# Side-chain replacements in a minibinder against a molybdenum cofactor guanylyltransferase

The target is a probable molybdenum cofactor guanylyltransferase from Chloroflexota, possibly just one domain of it. Its site spans a loop region (Q126 to L139) and a stretch of helix, loop and strand (Q160 to E181). All structures and binding effects here were predicted by computation, and none was measured.

Target sequence: METYPPTSAIVLAGGQSRRLGHDKRRLRLWGEAGPVLLEHVVGLLGQVCDEVIAVLNDAPEWVSLPARLVPDAYADGGSLGGIYSGLRAAQYSYALVVACDMPFLNLDLLRTMLARPRDYDVLVPQALEAGATRNQLGLETLHAIYGQGCLAPMRATLDQGRRQIAAFFPQVRVATLAPDEVRRYDPLGRSFLNVNTPEQAADASAWLERGA

Starting 94-residue binder: SQFKDLDFDKVAEKLGKAISLIFKGKKNPAINVAIYFAAFVGMDDDFDMSKYKTGKDLAKAMVKHMKDNLDEFDKFYKKNMPESKKQFDDFVFN

Each round was compared with the parent, the best design up to that point. Replacements always refer to the binder.

## Round 1: I35V

I35, in binder helix 2, rested against target L139 and F169. With I35V, predicted binding was much poorer, and the parent stayed.

No reliable pose emerged. Valine is one carbon shorter, so it probably underfilled this hydrophobic patch.

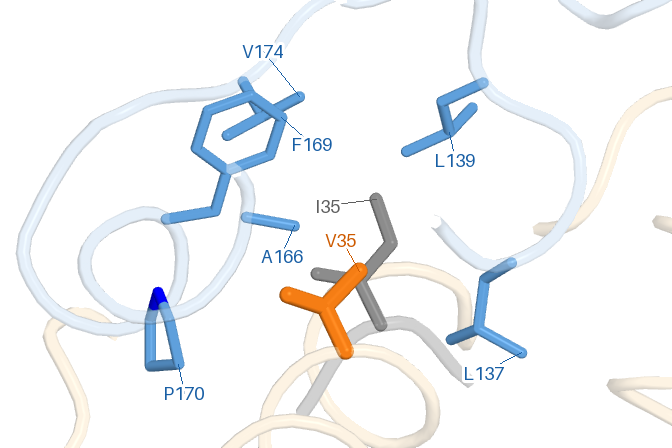
I35V near target L139 and F169, with the old side chain gray, the new one orange and target residues blue. Throughout, dashed lines are the polar contacts of just the one model drawn; a bond that most other predictions lack is treated as absent in the text.

## Round 2: F23W

F23, in helix 1, packed against target L137. Modelled binding under F23W was preserved, and the replacement was not kept.

W23 lay against target Q136 and hydrogen-bonded to its backbone, but binder A39 lost its backbone hydrogen bond to target R162. The changes may have cancelled out.

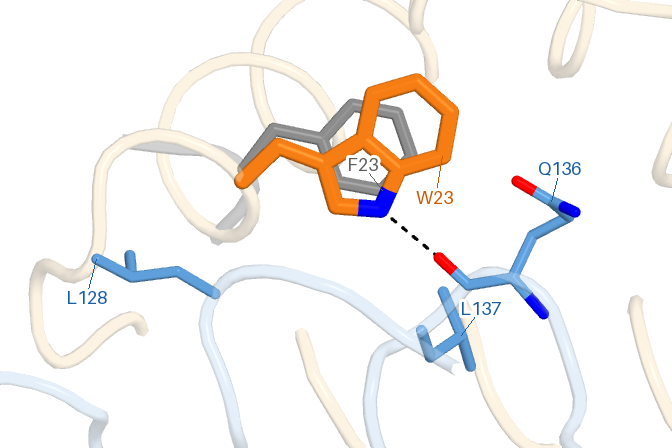
F23W with target L128, Q136 and L137.

## Round 3: S50E and F76N

Loop residue S50 had no lasting target contact, while F76, in helix 4, grazed target R162 and P170. The pair was a predicted improvement and gave the new parent.

E50 brushed target T133 and R134, and N76 made no consistent contact. Glutamate may suit the nearby arginine, but no salt bridge appeared, and neither replacement can be credited alone.

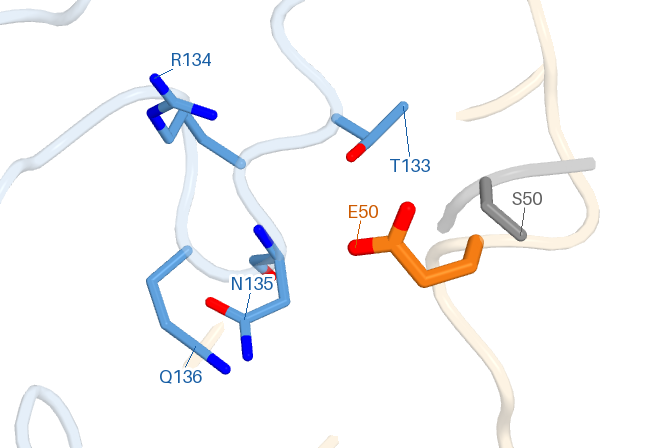
S50E beside the target loop from T133 to Q136.

## Round 4: N32K

In this parent, N32 of helix 2 only skimmed target V174. The computed consequence of N32K was a gain, and it was carried forward.

K32 hydrogen-bonded to the V174 backbone, and binder A38 gained a backbone hydrogen bond to target Q164, though some contacts around target P170 and Q171 were lost. Lysine's length may have helped it reach the strand.

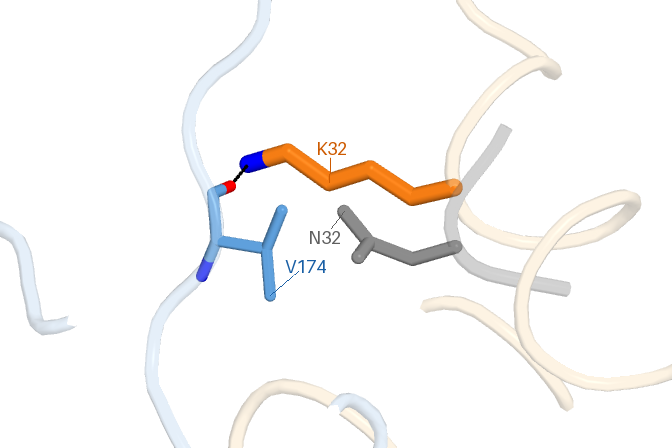
N32K next to target V174.

## Round 5: F23W and K32N

F23 lightly touched the target loop from L128 to L137, and K32 bonded to the V174 backbone. This variant was predicted to bind more loosely and was dropped.

W23 again engaged target Q136 and N32 kept the V174 bond, but A38 lost its bond to Q164. Since F23W had been neutral alone, undoing round 4 plausibly explains the decline.

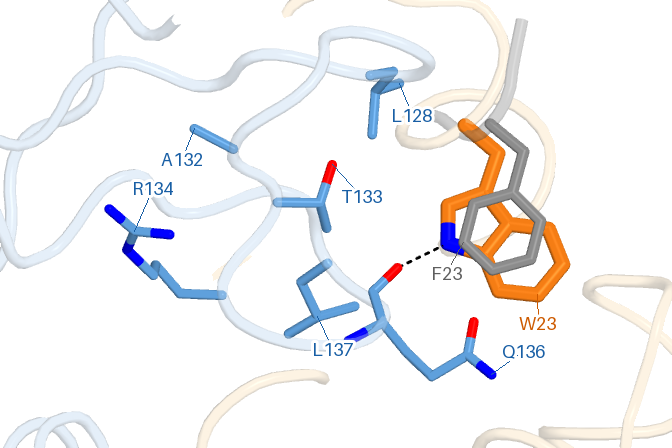
F23W among target L128, T133, Q136 and L137.

## Round 6: K32N and N80F

K32 bonded to the target V174 backbone, and loop residue N80 sat against target P170. With both replacements, modelled binding appeared enhanced, making this the parent.

N32 retained the bond and F80 packed against P170. Binder G25 gained a backbone hydrogen bond with target D180, and binder K27 a salt bridge with target E181. This design differed from the round 3 design only by N80F, which points to phenylalanine as the source of the gain. Aromatic rings often pack well against proline.

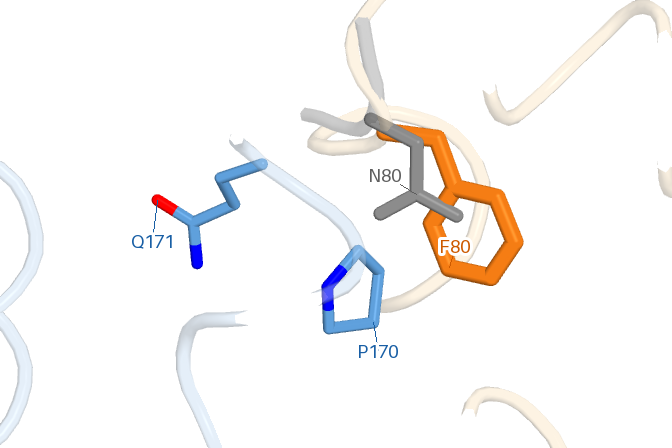
N80F with target P170 and Q171.

## Round 7: F23H and I35L

F23 now lay against target A132 and T133, and I35 against L139 and F169. Together, the replacements seemed strongly unfavorable in the model and were discarded.

The pose shifted, losing the bonds to target V174, D180 and E181. H23 hardly touched the target, while L35 met L137, F169 and V174. Leucine's different branching may have reseated the helix, though histidine could share the blame.

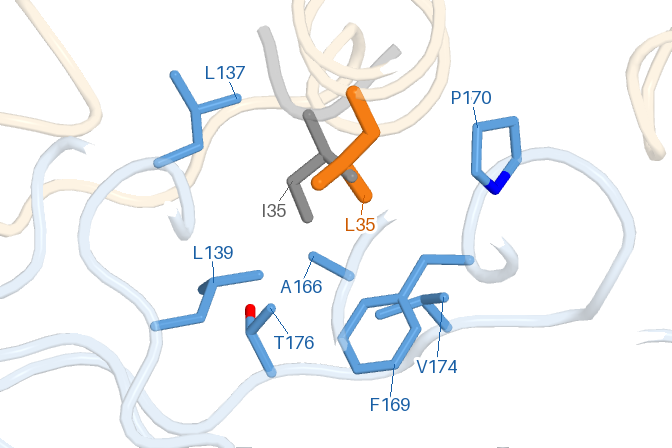
I35L among target L137, L139, F169 and V174.

## Round 8: K24S and F80Q

K24, in helix 1, grazed target L128, and F80 covered target P170. Predicted binding was severely impaired, so the parent stood.

S24 still grazed L128. Q80 touched P170 and hydrogen-bonded to the target Q171 backbone, but neighboring binder M81 lost its backbone bond with P170. Losing the ring is the likelier cause, although it was not isolated.

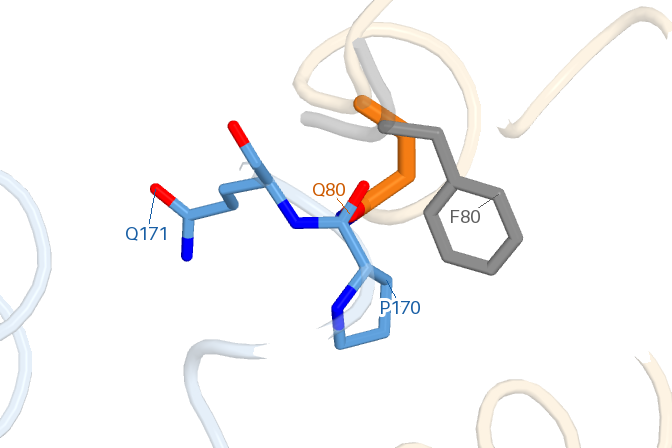
F80Q with target P170 and Q171.

## Round 9: L58V and M81Q

L58, in helix 3, had no stable target contact. Loop residue M81 bonded backbone to backbone with target P170 and lay along Q171, V172 and R173. The pair was a neutral change in the prediction and was not adopted.

V58 likewise made no steady contact. Q81 kept the P170 bond and added one to the V172 backbone. A main-chain bond can survive a side-chain swap, which may explain the tolerance.

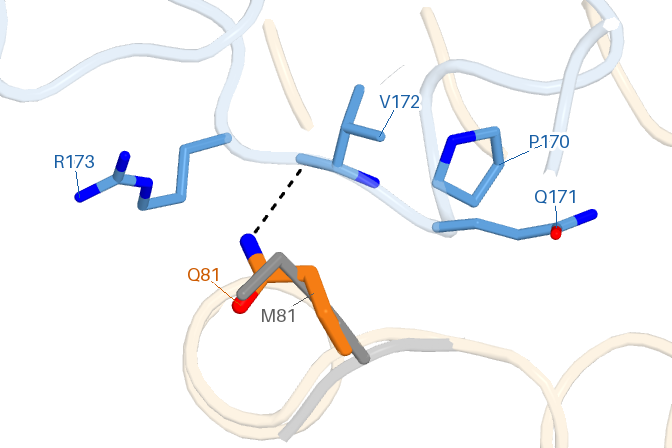
M81Q along target P170 to R173.

## Round 10: I35T and Y52W

I35 contacted target L139 and F169, while loop residue Y52 made a backbone hydrogen bond to target T133. The computed result was a large loss, leaving the parent in place.

The binder shifted. T35 hydrogen-bonded to target Q126 and kept L139 but left F169, and W52 found no steady contact. Threonine probably suited the greasy patch poorly, though either replacement could have done the damage.

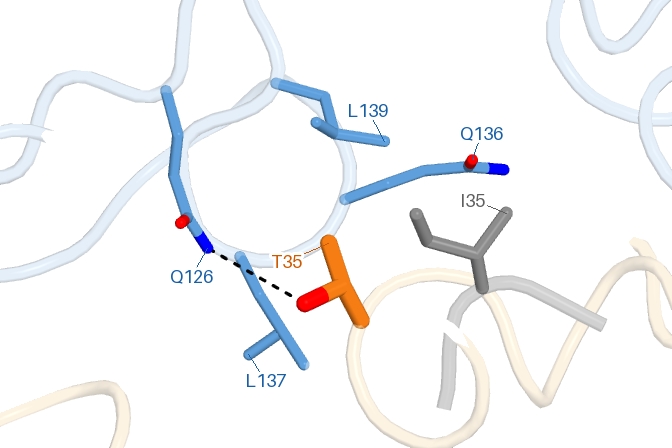
I35T near target Q126 and L139, with the old binder laid onto the new pose.

## Round 11: K26R and M81I

Loop residue K26 brushed target A178 and D180, and M81 lay along P170 to R173. The variant was predicted to be on par with the parent, which was retained.

Both new residues reproduced the old contacts. Arginine preserved the charge, and position 81 again seemed undemanding.

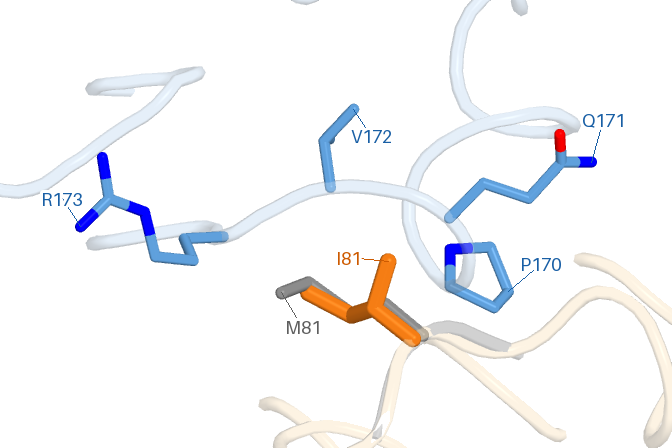
M81I along target P170 to R173.

## Round 12: Y52N

Y52 made a backbone hydrogen bond to target T133. With Y52N, modelled binding appeared greatly diminished, and it was rejected.

N52 had no lasting contact, and the bonds to target D180 and E181 disappeared too. Tyrosine may hold this binder loop in shape, since tryptophan had also failed to keep the T133 bond.

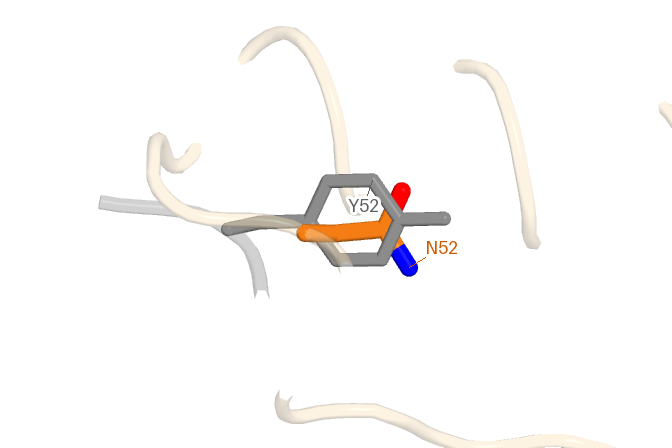
Y52N, with no target residue close enough to be drawn.

## Round 13: N32Q and A38N

In helix 2, N32 bonded to the target V174 backbone and A38 made a backbone hydrogen bond to target Q164. The replacements seemed inconsequential for predicted binding and were not kept.

Both bonds survived, and N38 also hydrogen-bonded to target Q136 and packed against Q136 and L137. New polar contacts may only repay the cost of shedding water.

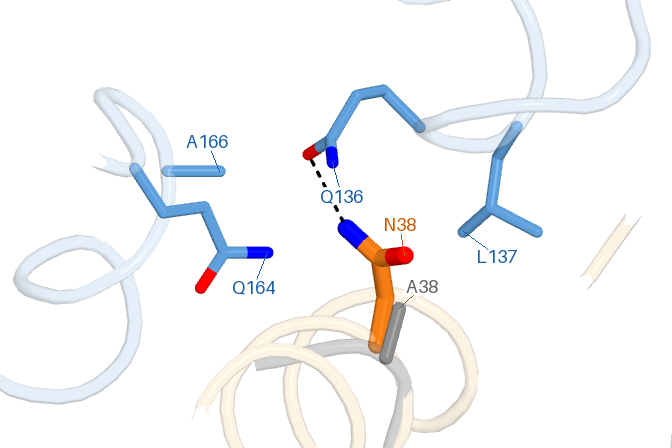
A38N with target Q136, L137 and Q164.

## Round 14: I35Q and M49S

I35 sat on target L139 and F169, and loop residue M49 skimmed T133, N135 and Q136. Computed binding was badly impaired, and the parent remained.

S49 stayed peripheral. Like threonine, Q35 bonded to target Q126 and left F169 as the pose moved. That repetition implicates position 35, though M49S was not tested separately.

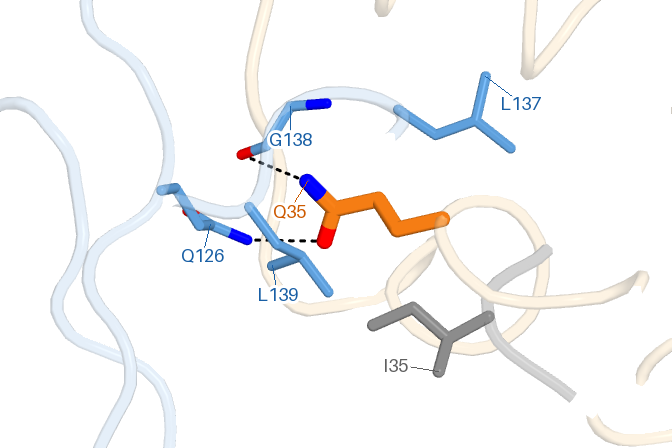
I35Q near target Q126 and L139, with the old binder laid onto the new pose.

## Round 15: K24P and A34M

K24 lightly touched target L128, and A34, in helix 2, packed against target L137. The pair was a predicted setback and was dropped.

M34 still met L137, P24 had no steady contact, and the K27 salt bridge to target E181 vanished. Proline may have distorted helix 1, or methionine may have crowded the interface.

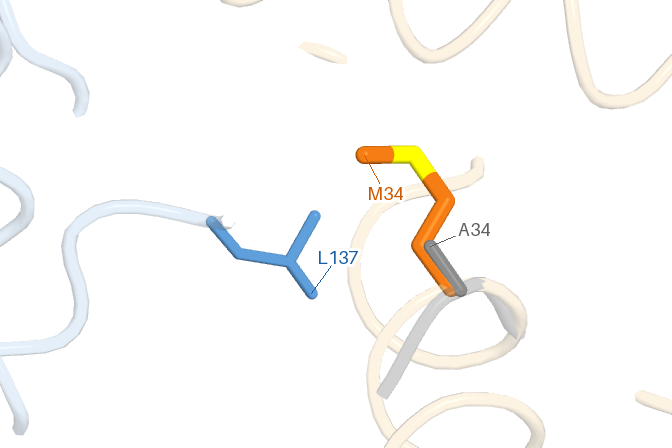
A34M against target L137.

## Round 16: G42N

G42, in helix 2, only grazed target Q164. The modelled consequence of G42N was a large loss, so it was not kept.

N42 brushed target R162 and Q164, while binder K79 and M81 lost contacts around target P170 and Q171. There may be little room for a side chain here, though the local contacts do not establish that.

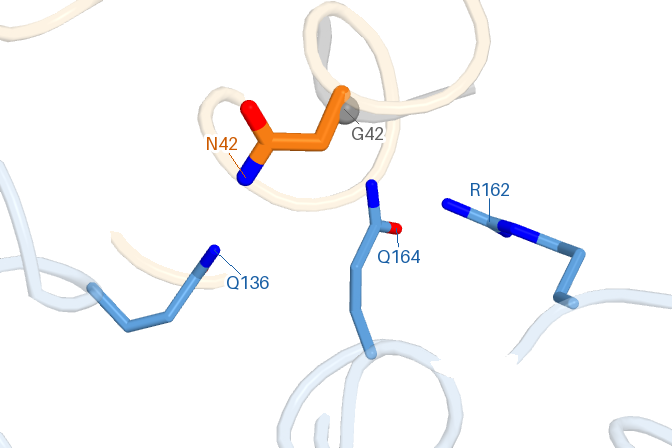
G42N near target Q136, R162 and Q164.

## Round 17: G25M

Loop residue G25 shared a backbone hydrogen bond with target D180. G25M was predicted to bind more loosely, and the parent held.

M25 packed against target P179 and R183 but lost the D180 bond. Glycine probably allows a backbone shape or close approach that methionine cannot.

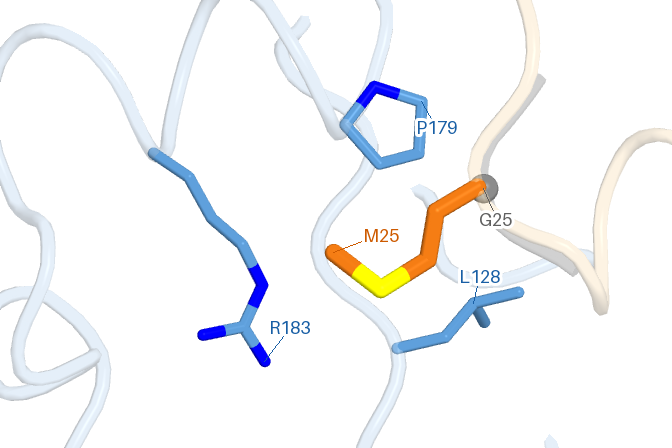
G25M with target L128, P179 and R183.

## Round 18: A38S and F80A

A38 made a backbone hydrogen bond to target Q164, and F80 covered target P170. With these replacements, computed binding appeared diminished, and they were discarded.

S38 made no consistent contact, A80 still touched P170, and the salt bridge to target E181 was lost. Alanine offers far less surface than a ring, but the lost Q164 bond could also have mattered.

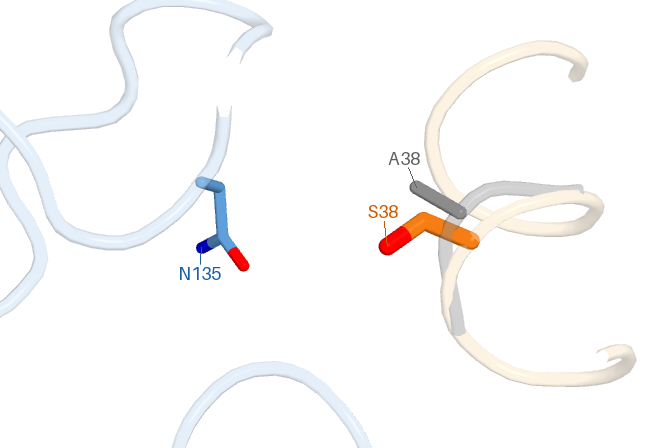
A38S near target N135.

## The resulting design

The best design came from round 6 and carried S50E, F76N and N80F, with N32 restored. Its interface was modelled with confidence, and its predicted binding was far better than the starting design's.

Final sequence: SQFKDLDFDKVAEKLGKAISLIFKGKKNPAINVAIYFAAFVGMDDDFDMEKYKTGKDLAKAMVKHMKDNLDEFDKNYKKFMPESKKQFDDFVFN

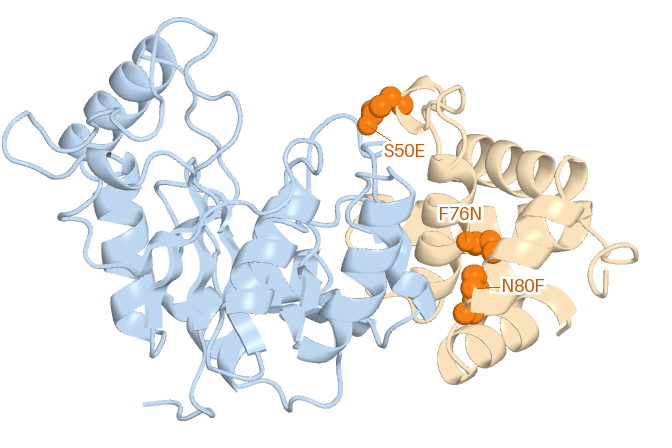
The final complex, with the target pale blue, the binder pale orange and side chains that differ from the start as orange spheres.

## What this target wants from a binder

The predictions favor an interface carried by helix 2, with isoleucine at binder position 35 against target L139 and F169. Every variant that changed it fared far worse, although only valine was tested alone. They also favor phenylalanine at 80 against target P170, tyrosine at 52 by target T133, and glycine at 25 and 42, near target D180 and Q164 respectively.

Binder position 32 suited a polar side chain able to bond to the target V174 backbone, and K27 supplied a positive partner for target E181. E50 and N76 helped as a pair, while position 81 accepted methionine, glutamine or isoleucine.

The models argue against shrinking or reshaping I35, adding side chains at those glycines, and trading hydrophobic packing for a new hydrogen bond.